# Designing a minibinder against a Chlorella thioredoxin domain

The surface this binder covers is a short helix and the loops around it, on a thioredoxin domain-containing protein from the Chlorella clade. It offers an exposed tryptophan, small and branched hydrophobic side chains, acidic groups and accessible backbone. Every structure and effect on binding here is a prediction model's presumably reasonable estimate, and none has been measured.

Target sequence: MLAACSRALVRQQRVAPALWQTARHYAAGGSKVVELQSDAEYQQALKDLTTSKGAAVIDFTAKWCGPCKMIAPIYEELAAELGDKVKFYKIDIDNEAVQQAVIENSVAAVPTFIGYQGPDRVTAFSGADKAMLKRMALELSGSLAKSK

Starting binder, 63 residues: SIIFRFYKFLLRVNMQKGKSVTVKKAKEELKKMIGKDYSEREVRRILRRVIKENPQFKELLKD

Predicted complex (target, then binder):
């Protein structure tokens, strides 16, 4: 009657690292902010949003901009928290390879944050306003969307 | 491009509240960027082109 030995078979899981890697990927992930390095990448990002009908924010920033540096940690935090629901991009306005993105969005100051729903620009603001940035990201994620 | 460099110059001016740019100041910046001394007429043409494509900077221009 050595039935006590059979409970050692309750091993489990151990051999399913893919499950943990998937969860760990989202929980432990690095920066979810993608810098667009060219107008081709910018156009591809818009095409992806059109196809997925997803939401995104683009941070138009510059390295010489003090307020941009102050709000960047908040942008990174929102990307980590909401990146599964909203894509978070950034564009350095001094990068001439992205000049069409800067011009067609009429960027007149930094930082400027523009929110997209599919192919449509639905919201925008300029300045390092942490509360407005958090609200924008939450609204795009559906966390503050109107109930049905 | 020279147009985009001028765009970025106007963006920096725009961030300085209450600031504006004159044709003379724009001529100085154009000379610094490309090393050529443009006439005021040529500078106005460049500014007009930039502002036509970017009306958000319209209020910056002074004579």
């Amino acid at each position: 009657m050595l039935a006590a030995c059979s409970r050692a078979l309750v091993r489990q899981q151990r051999v399913a690292p893919a499950l943990w890697q998937t969860a760990r990927h989202y929980a432990a992930g690095g920066s979810k902010v993608v810098e667009l390095q060219s107008d081709a990448e910018y156009q591809q990002a818009l095409k992806d949003l059109t196809t997925s009908k997803g939401a995104a924010v683009i941070d138009f920033t510059a390295k010489w901009c003090g307020p941009c540096k102050m709000i960047a940690p908040i942008y990174e935090e929102l990307a980590a928290e909401l990146g599964d629901k909203v894509k978070f991009y950034k564009i350095d306005i001094d990068n001439e390879a992205v000049q069409q993105a800067v011009i067609e969005n009429s960027v007149a100051a930094v930082p400027t944050f523009i929110g997209y729903q599919g192919p449509d620009r639905v919201t925008a603001f300029s300045g390092a306003d942490k509360a407005m940035l958090k609200r924008m990201a939450l609204e795009l994620s559906g966390s503050l969307a109107k109930s049905k | 491009s020279i147009i985009f460099r001028f765009y970025k110059f106007l963006l920096r001016v725009n961030m300085q509240k209450g600031k504006s740019v004159t044709v003379k100041k724009a001529k100085e910046e154009l000379k610094k960027m490309i090393g050529k001394d443009y006439s005021e007429r040529e500078v106005r043409r460049i500014l007009r082109r930039v502002i036509k494509e970017n009306p958000q900077f319209k209020e910056l221009l002074k004579d």

The binder's first helix makes most of the contacts. Its Phe4 and Tyr7 lie against the target's helix at Val102 and Ile103, its Arg5 pairs with target Glu96, and its Leu11 and Met15 sit between target Trp64 and the loop spanning Val107 to Val110. Each round mutates the baseline, meaning the best design so far. Mutations always belong to the binder, and the residues they touch belong to the target.

## Round 1: Asn14Met

Asn14, on the first helix, hydrogen bonds to the backbone of Ala108. With methionine in its place, predicted affinity falls. Met14 only grazes Ala108, and binder Tyr7 loses its bond to Val102, although binder Ser1 gains one to Gln99. The likely cost is that methionine has no amide with which to satisfy the target backbone.

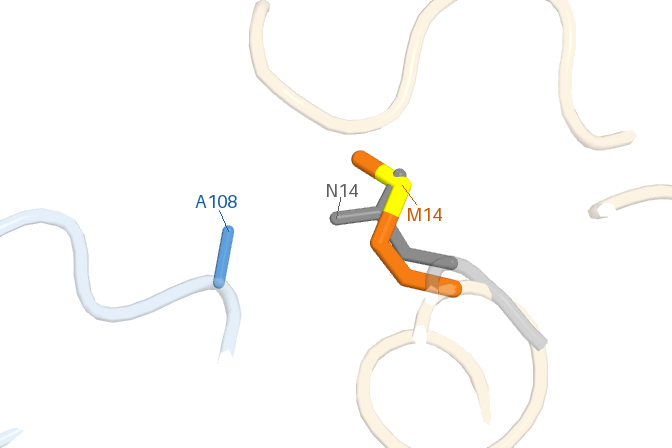
Asn14Met beside Ala108, with the old side chain gray, the new one orange and target residues blue. Only one of the repeated predictions is pictured each time, with dashes for its possible hydrogen bonds; the text counts only contacts that most of the models share.

## Round 2: Leu11Tyr

Leu11 nestles among Trp64, Ile93, Val107, Ala108 and Ala109. Changing it to tyrosine is computed to be strongly unfavorable. The model cannot place the binder with confidence, perhaps because a rigid ring with a polar tip fits this hydrophobic pocket poorly.

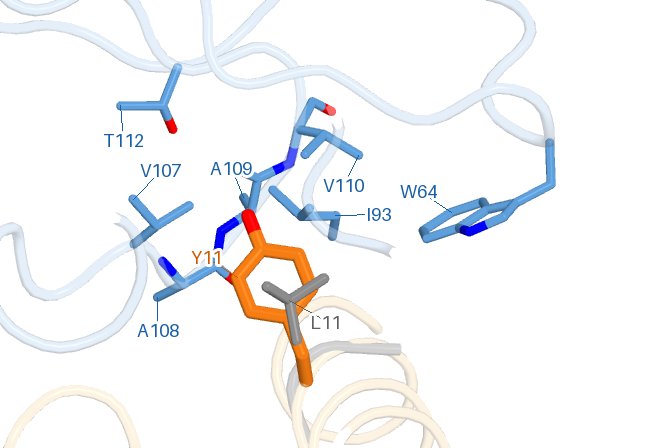
Leu11Tyr laid onto the earlier pose, near Trp64, Ile93 and Val107 to Val110.

## Round 3: Leu11Ala and Phe57Val

Two side chains shrink together: Leu11 in the pocket, and Phe57, which rests on Ala108 from the fourth helix. Predicted affinity falls sharply, and no reliable pose emerges. Both mutations remove hydrophobic surface, a plausible cause, but their effects cannot be separated.

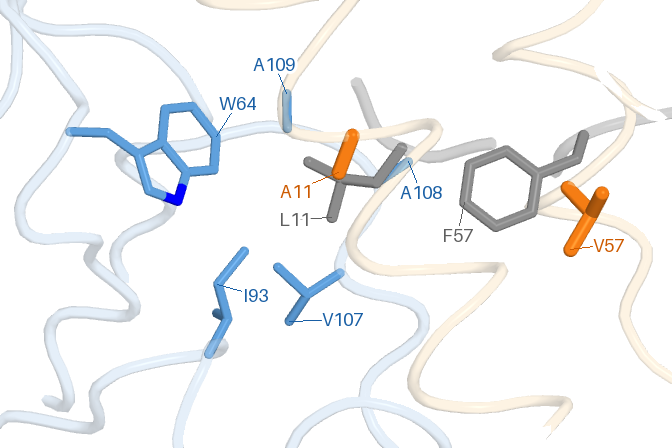
Leu11Ala and Phe57Val, with Trp64, Ile93 and Val107 to Ala109.

## Round 4: Glu53Arg

Glu53, on the third helix, has no lasting contact with the target. When it becomes arginine, predicted affinity rises, and this design becomes the baseline.

Arg53 lies against Ile103. Binder Ser1 gains a hydrogen bond to Gln99 and binder Asn54 one to the Ser106 backbone, while binder Gln56 loses its bond to Ser106 and Tyr7 lets go of Val102. Arginine's long chain may supply useful packing, and its positive charge may suit a surface carrying several acids.

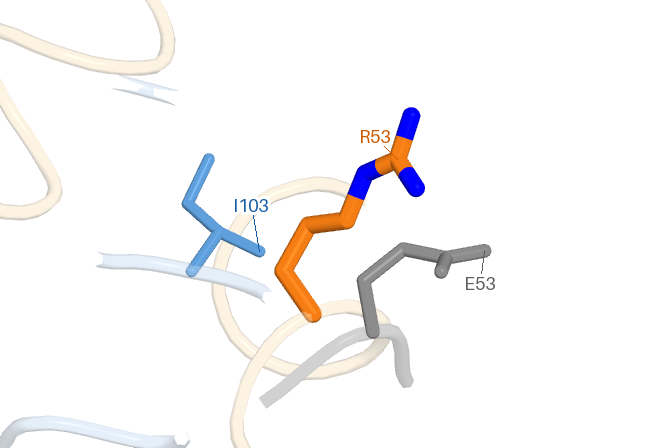
Glu53Arg beside the target's Ile103.

## Round 5: Tyr7Leu

In the new baseline, Tyr7 touches Ile103 and hydrogen bonds to the Val107 backbone. Leucine here lowers predicted affinity steeply. The binder adopts a different pose, in which Leu7 has no stable target contact. Leucine probably lacks the reach to replace the ring, and it offers no hydrogen bond in compensation.

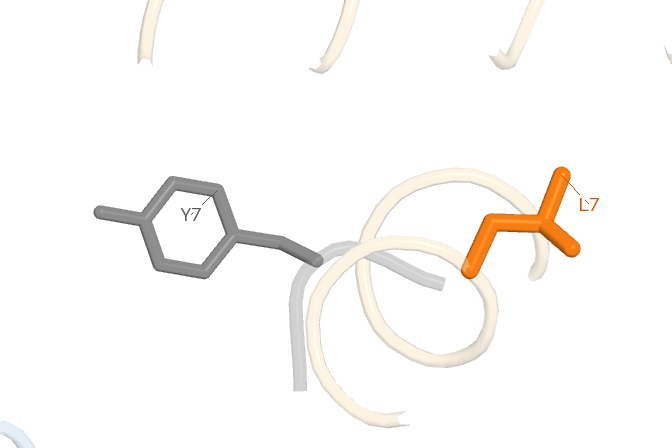
Tyr7Leu with the old binder laid onto the new pose, where no target residue is close enough to draw.

## Round 6: Tyr7Phe

This mutation keeps the ring that meets Ile103 and removes the hydroxyl that bonds to Val107. Predicted affinity is essentially unchanged, so the baseline keeps tyrosine.

Phe7 presses against both Val102 and Ile103. Binder Gln56 gains contact with Ser106, while Arg53 loses its packing and Asn54 its hydrogen bond. The hydroxyl appears dispensable when a ring remains, possibly because extra packing offsets its loss.

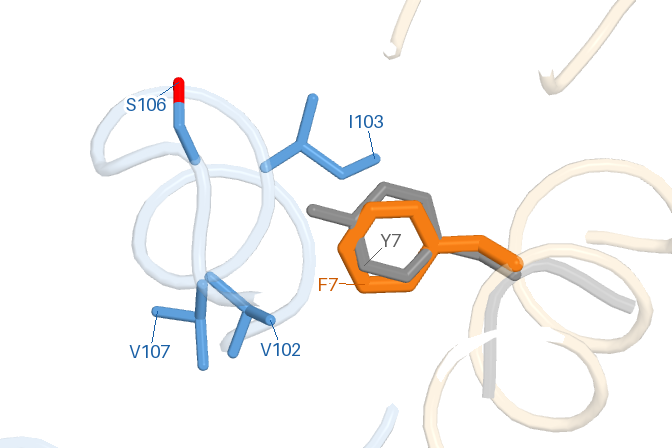
Tyr7Phe among Val102, Ile103, Ser106 and Val107.

## Round 7: Tyr7Ile

Isoleucine now replaces the tyrosine that spans Ile103 and Val107. The mutation is computed to be very unfavorable, and the binder's placement becomes uncertain. Together with leucine and phenylalanine, this suggests that hydrophobicity alone is insufficient at position 7: length and shape also seem to matter.

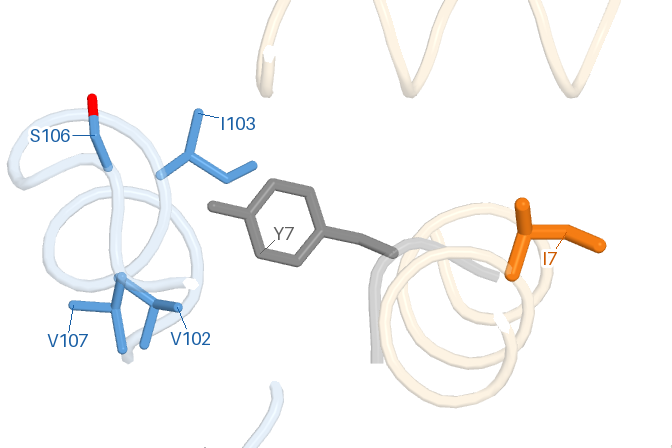
Tyr7Ile laid onto the earlier pose, near Val102, Ile103, Ser106 and Val107.

## Round 8: Asn14Gln

Glutamine retains the amide that Asn14 presents to the Ala108 backbone, on a chain one carbon longer. Predicted affinity falls a long way, with no dependable pose. Hydrogen bonds are sensitive to distance and angle, so the amide may be misplaced, though the contacts do not explain so large a loss.

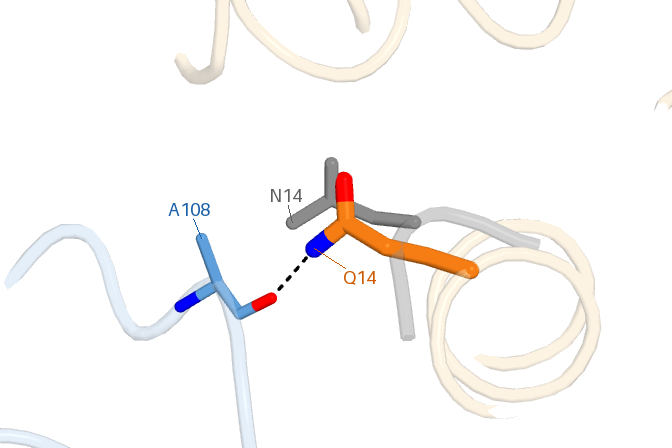
Asn14Gln beside the target's Ala108.

## Round 9: Lys8Tyr and Asn54Gln

In the baseline, Lys8 on the first helix lies against Asp94, forming a salt bridge and a backbone hydrogen bond. Asn54, in a loop, touches Ser106 and bonds to its backbone. Replacing them with tyrosine and glutamine is computed to be highly unfavorable.

Tyr8 bonds to the Ile93 backbone and contacts Ile93, Gln99 and Val102. Gln54 keeps the Ser106 bond and leans on Ala108. However, the salt bridge is gone, binder Ser1 loses its bonds to Glu96 and Gln99, and Leu11 loses Ala109. These losses may outweigh the new contacts, but neither mutation can be blamed individually.

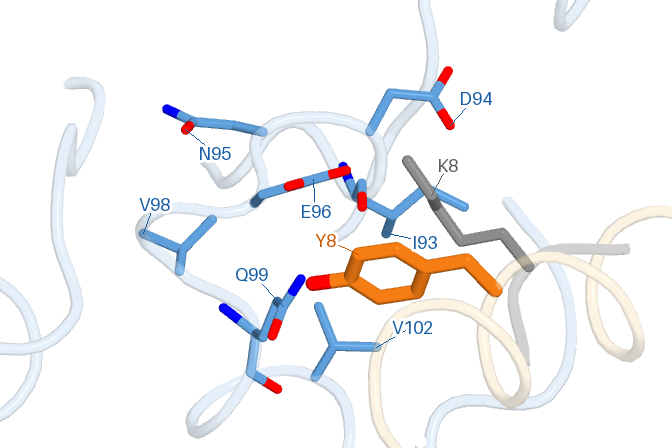
Lys8Tyr, with Ile93, Asp94, Gln99 and Val102 among the surrounding residues.

## Round 10: Phe4Tyr and Tyr7Gln

Phe4 sits against Glu96, Gln99, Val102 and Ile103, and Tyr7 reaches Ile103 and the Val107 backbone one helical turn later. With tyrosine at 4 and glutamine at 7, predicted affinity rises. Both mutations enter the baseline.

Tyr4 preserves the ring's packing and adds a hydrogen bond to the Ile93 backbone. Gln7 bonds to the backbones of Val102 and Val107. Elsewhere, binder Ile3 meets Ile103, Leu11 reaches Val110, Ser1 shifts its backbone bond from Glu96 to Gln99, and Asn54 loses its Ser106 bond. Satisfying target backbone groups plausibly drives the gain, and may let glutamine serve where leucine and isoleucine cannot. The credit belongs to the pair.

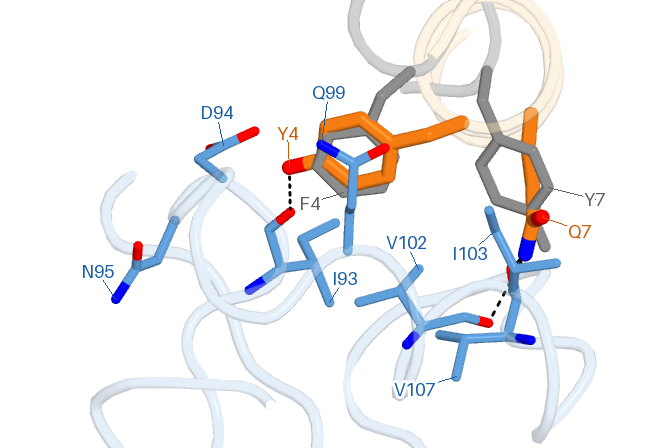
Phe4Tyr and Tyr7Gln, with Ile93, Gln99, Val102, Ile103 and Val107.

## Round 11: Leu11Phe

Leu11 now contacts Trp64, Ile93 and the whole stretch from Val107 to Val110. Substituting phenylalanine brings a large fall in predicted affinity, and the model settles on no convincing arrangement. Since tyrosine behaves similarly, the ring's bulk is a likelier problem than the hydroxyl.

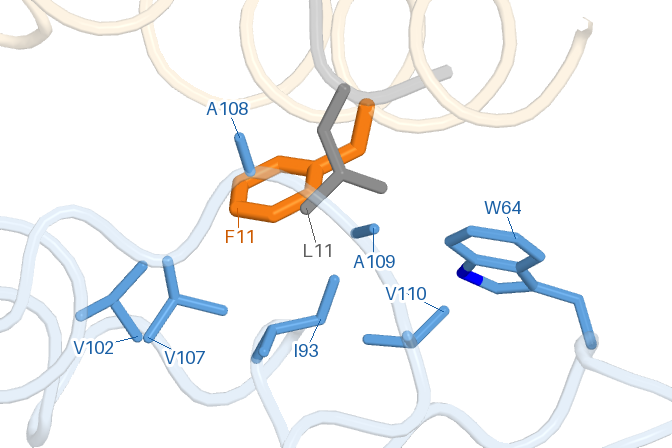
Leu11Phe among Trp64, Ile93, Val102 and Val107 to Val110.

## Round 12: Arg53Glu

In this baseline, Arg53 hydrogen bonds to Ser106 through its own backbone. Restoring the original glutamate is computed to be strongly unfavorable, and confidence in the pose is lost. Glutamate could make the same backbone bond, so that contact does not explain the result. Repulsion from the target's nearby Glu104 is one possibility, consistent with round 4.

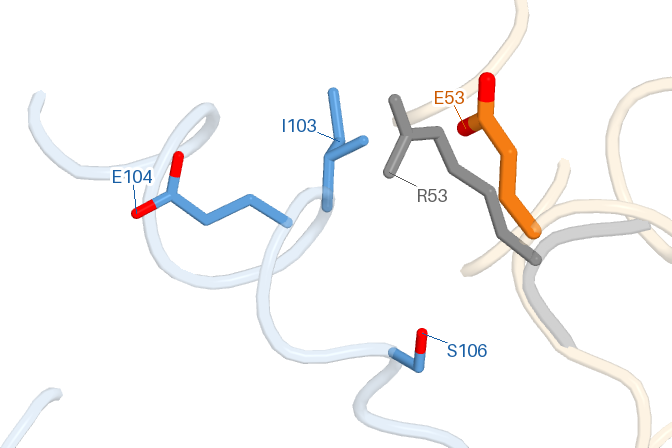
Arg53Glu laid onto the earlier pose, near Ile103, Glu104 and Ser106.

## Round 13: Gln7Glu and Lys8Leu

Gln7 bonds to the Val102 and Val107 backbones, and Lys8 pairs with Asp94. With glutamate and leucine in these places, predicted affinity drops steeply, leaving no trustworthy pose. A charged glutamate cannot donate hydrogen bonds to backbone carbonyls, and leucine cannot form a salt bridge. Either change could be responsible.

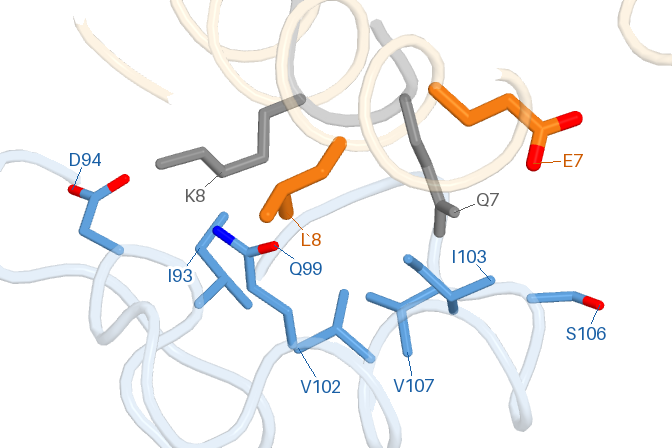
Gln7Glu and Lys8Leu, with Asp94, Val102, Ile103 and Val107.

## Round 14: Arg12Trp and Asn14Met

Arg12, on the first helix, lies against Trp64, while Asn14 holds the Ala108 backbone. Tryptophan and methionine together are computed to be very unfavorable, and the binder has no clear placement. Asn14Met alone lowers predicted affinity in round 1, so it probably contributes. The effect of tryptophan itself remains unknown.

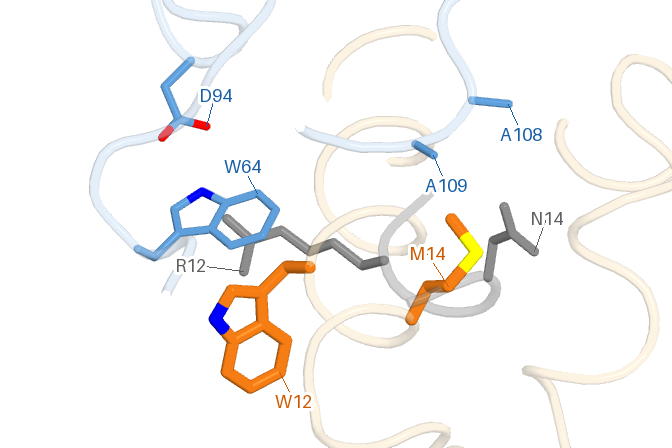
Arg12Trp and Asn14Met, with Trp64, Asp94, Ala108 and Ala109.

## Round 15: Lys8Glu and Asn14Asp

Acids replace both Lys8, the partner of Asp94, and Asn14, the partner of the Ala108 backbone. Predicted affinity falls heavily, and the pose is unresolved. Glu8 would face a like charge, and Asp14 would lack asparagine's hydrogen bond donor. Both are reasonable explanations, and this round cannot distinguish them.

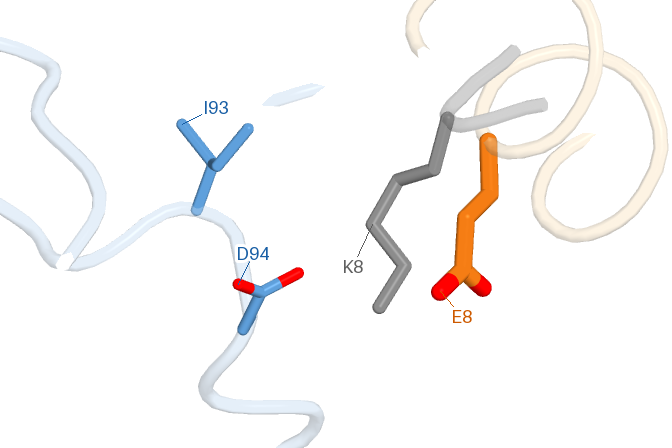
Lys8Glu laid onto the earlier pose, near Ile93 and Asp94.

## Round 16: Ile3Leu and Leu11Gln

Ile3, early in the first helix, touches Ile103, and Leu11 fills the pocket beside Trp64. Changing them to leucine and glutamine is computed to be highly unfavorable. No credible pose results. Burying a polar amide in the pocket seems the likelier cause, although Ile3Leu is not tested alone.

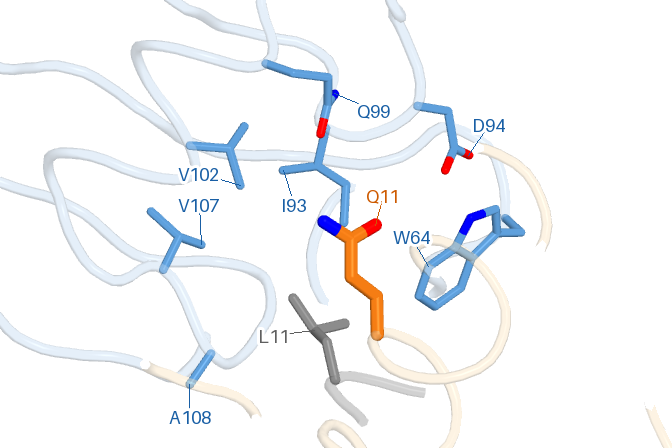
Leu11Gln among Trp64, Ile93, Val102, Val107 and Ala108.

## Round 17: Leu11Met

Methionine offers an unbranched hydrophobic chain in place of the leucine between Trp64, Ile93 and the Val107 loop. Predicted affinity falls sharply, and the model is unsure where the binder sits. The pocket apparently selects for shape, and a longer, more flexible chain may fill it poorly.

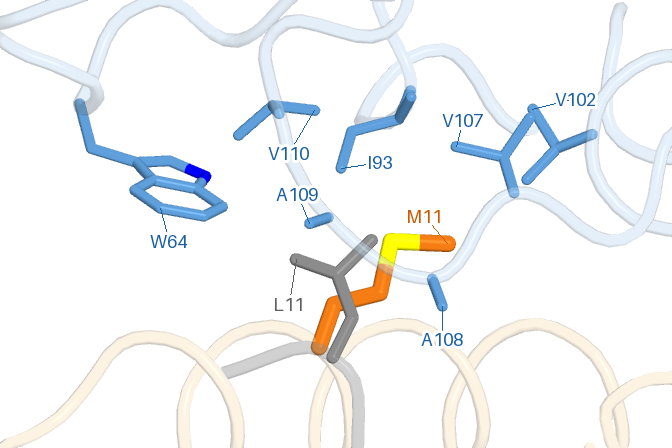
Leu11Met among Trp64, Ile93, Val102 and Val107 to Val110.

## Round 18: Leu11Ile

Isoleucine has the same volume as the leucine that touches Trp64, Ile93 and Val107 to Val110, but branches closer to the backbone. This mutation is computed to be favorable and joins the baseline.

Ile11 keeps the pocket contacts except Val110, and binder Lys8 adds packing against Asp94. A compact, branched side chain seems to suit this space, though the contacts do not clearly explain isoleucine's advantage over leucine.

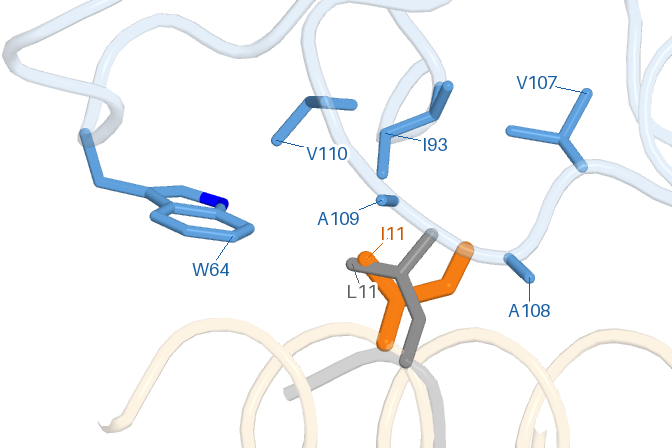
Leu11Ile among Trp64, Ile93 and Val107 to Val110.

## The resulting design

The best design carries Phe4Tyr, Tyr7Gln, Leu11Ile and Glu53Arg. Its predicted affinity is far above that of the starting binder, and its interface is modelled with confidence.

Final sequence: SIIYRFQKFLIRVNMQKGKSVTVKKAKEELKKMIGKDYSEREVRRILRRVIKRNPQFKELLKD

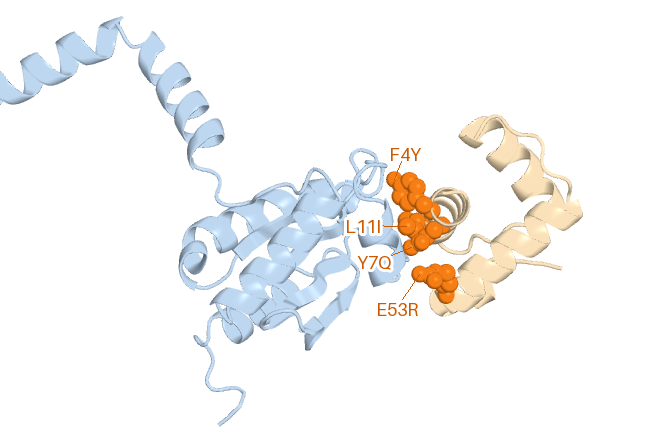
The final complex, with the target pale blue, the binder pale orange and the side chains that differ from the start as orange spheres.

## What this target wants from a binder

The predictions favor a helix with a compact, branched hydrophobic residue at position 11, preferably isoleucine, between the target's Trp64, Ile93 and Val107 loop. Aromatic rings and methionine are disfavored there, as are alanine and glutamine within paired mutations. Binder Arg12 and Met15 also cover Trp64, and Gln56 and Phe57 rest on Ala108, though their individual contributions are untested.

Around this pocket, the predictions favor polar groups that meet the target's backbone: Tyr4 reaching Ile93, paired with Gln7 reaching Val102 and Val107, and Asn14 reaching Ala108. Position 7 also accepts an aromatic ring alongside Phe4, but leucine and isoleucine are best avoided. At position 14, even glutamine is a poor substitute.

Finally, the predictions favor arginine over glutamate at position 53, and the best design retains Arg5 and Lys8 opposite the target's Glu96 and Asp94. Acids at positions 7, 8 and 14 appear only in unfavorable pairs, so the cautious choice is to keep negative charge off this face of the binder.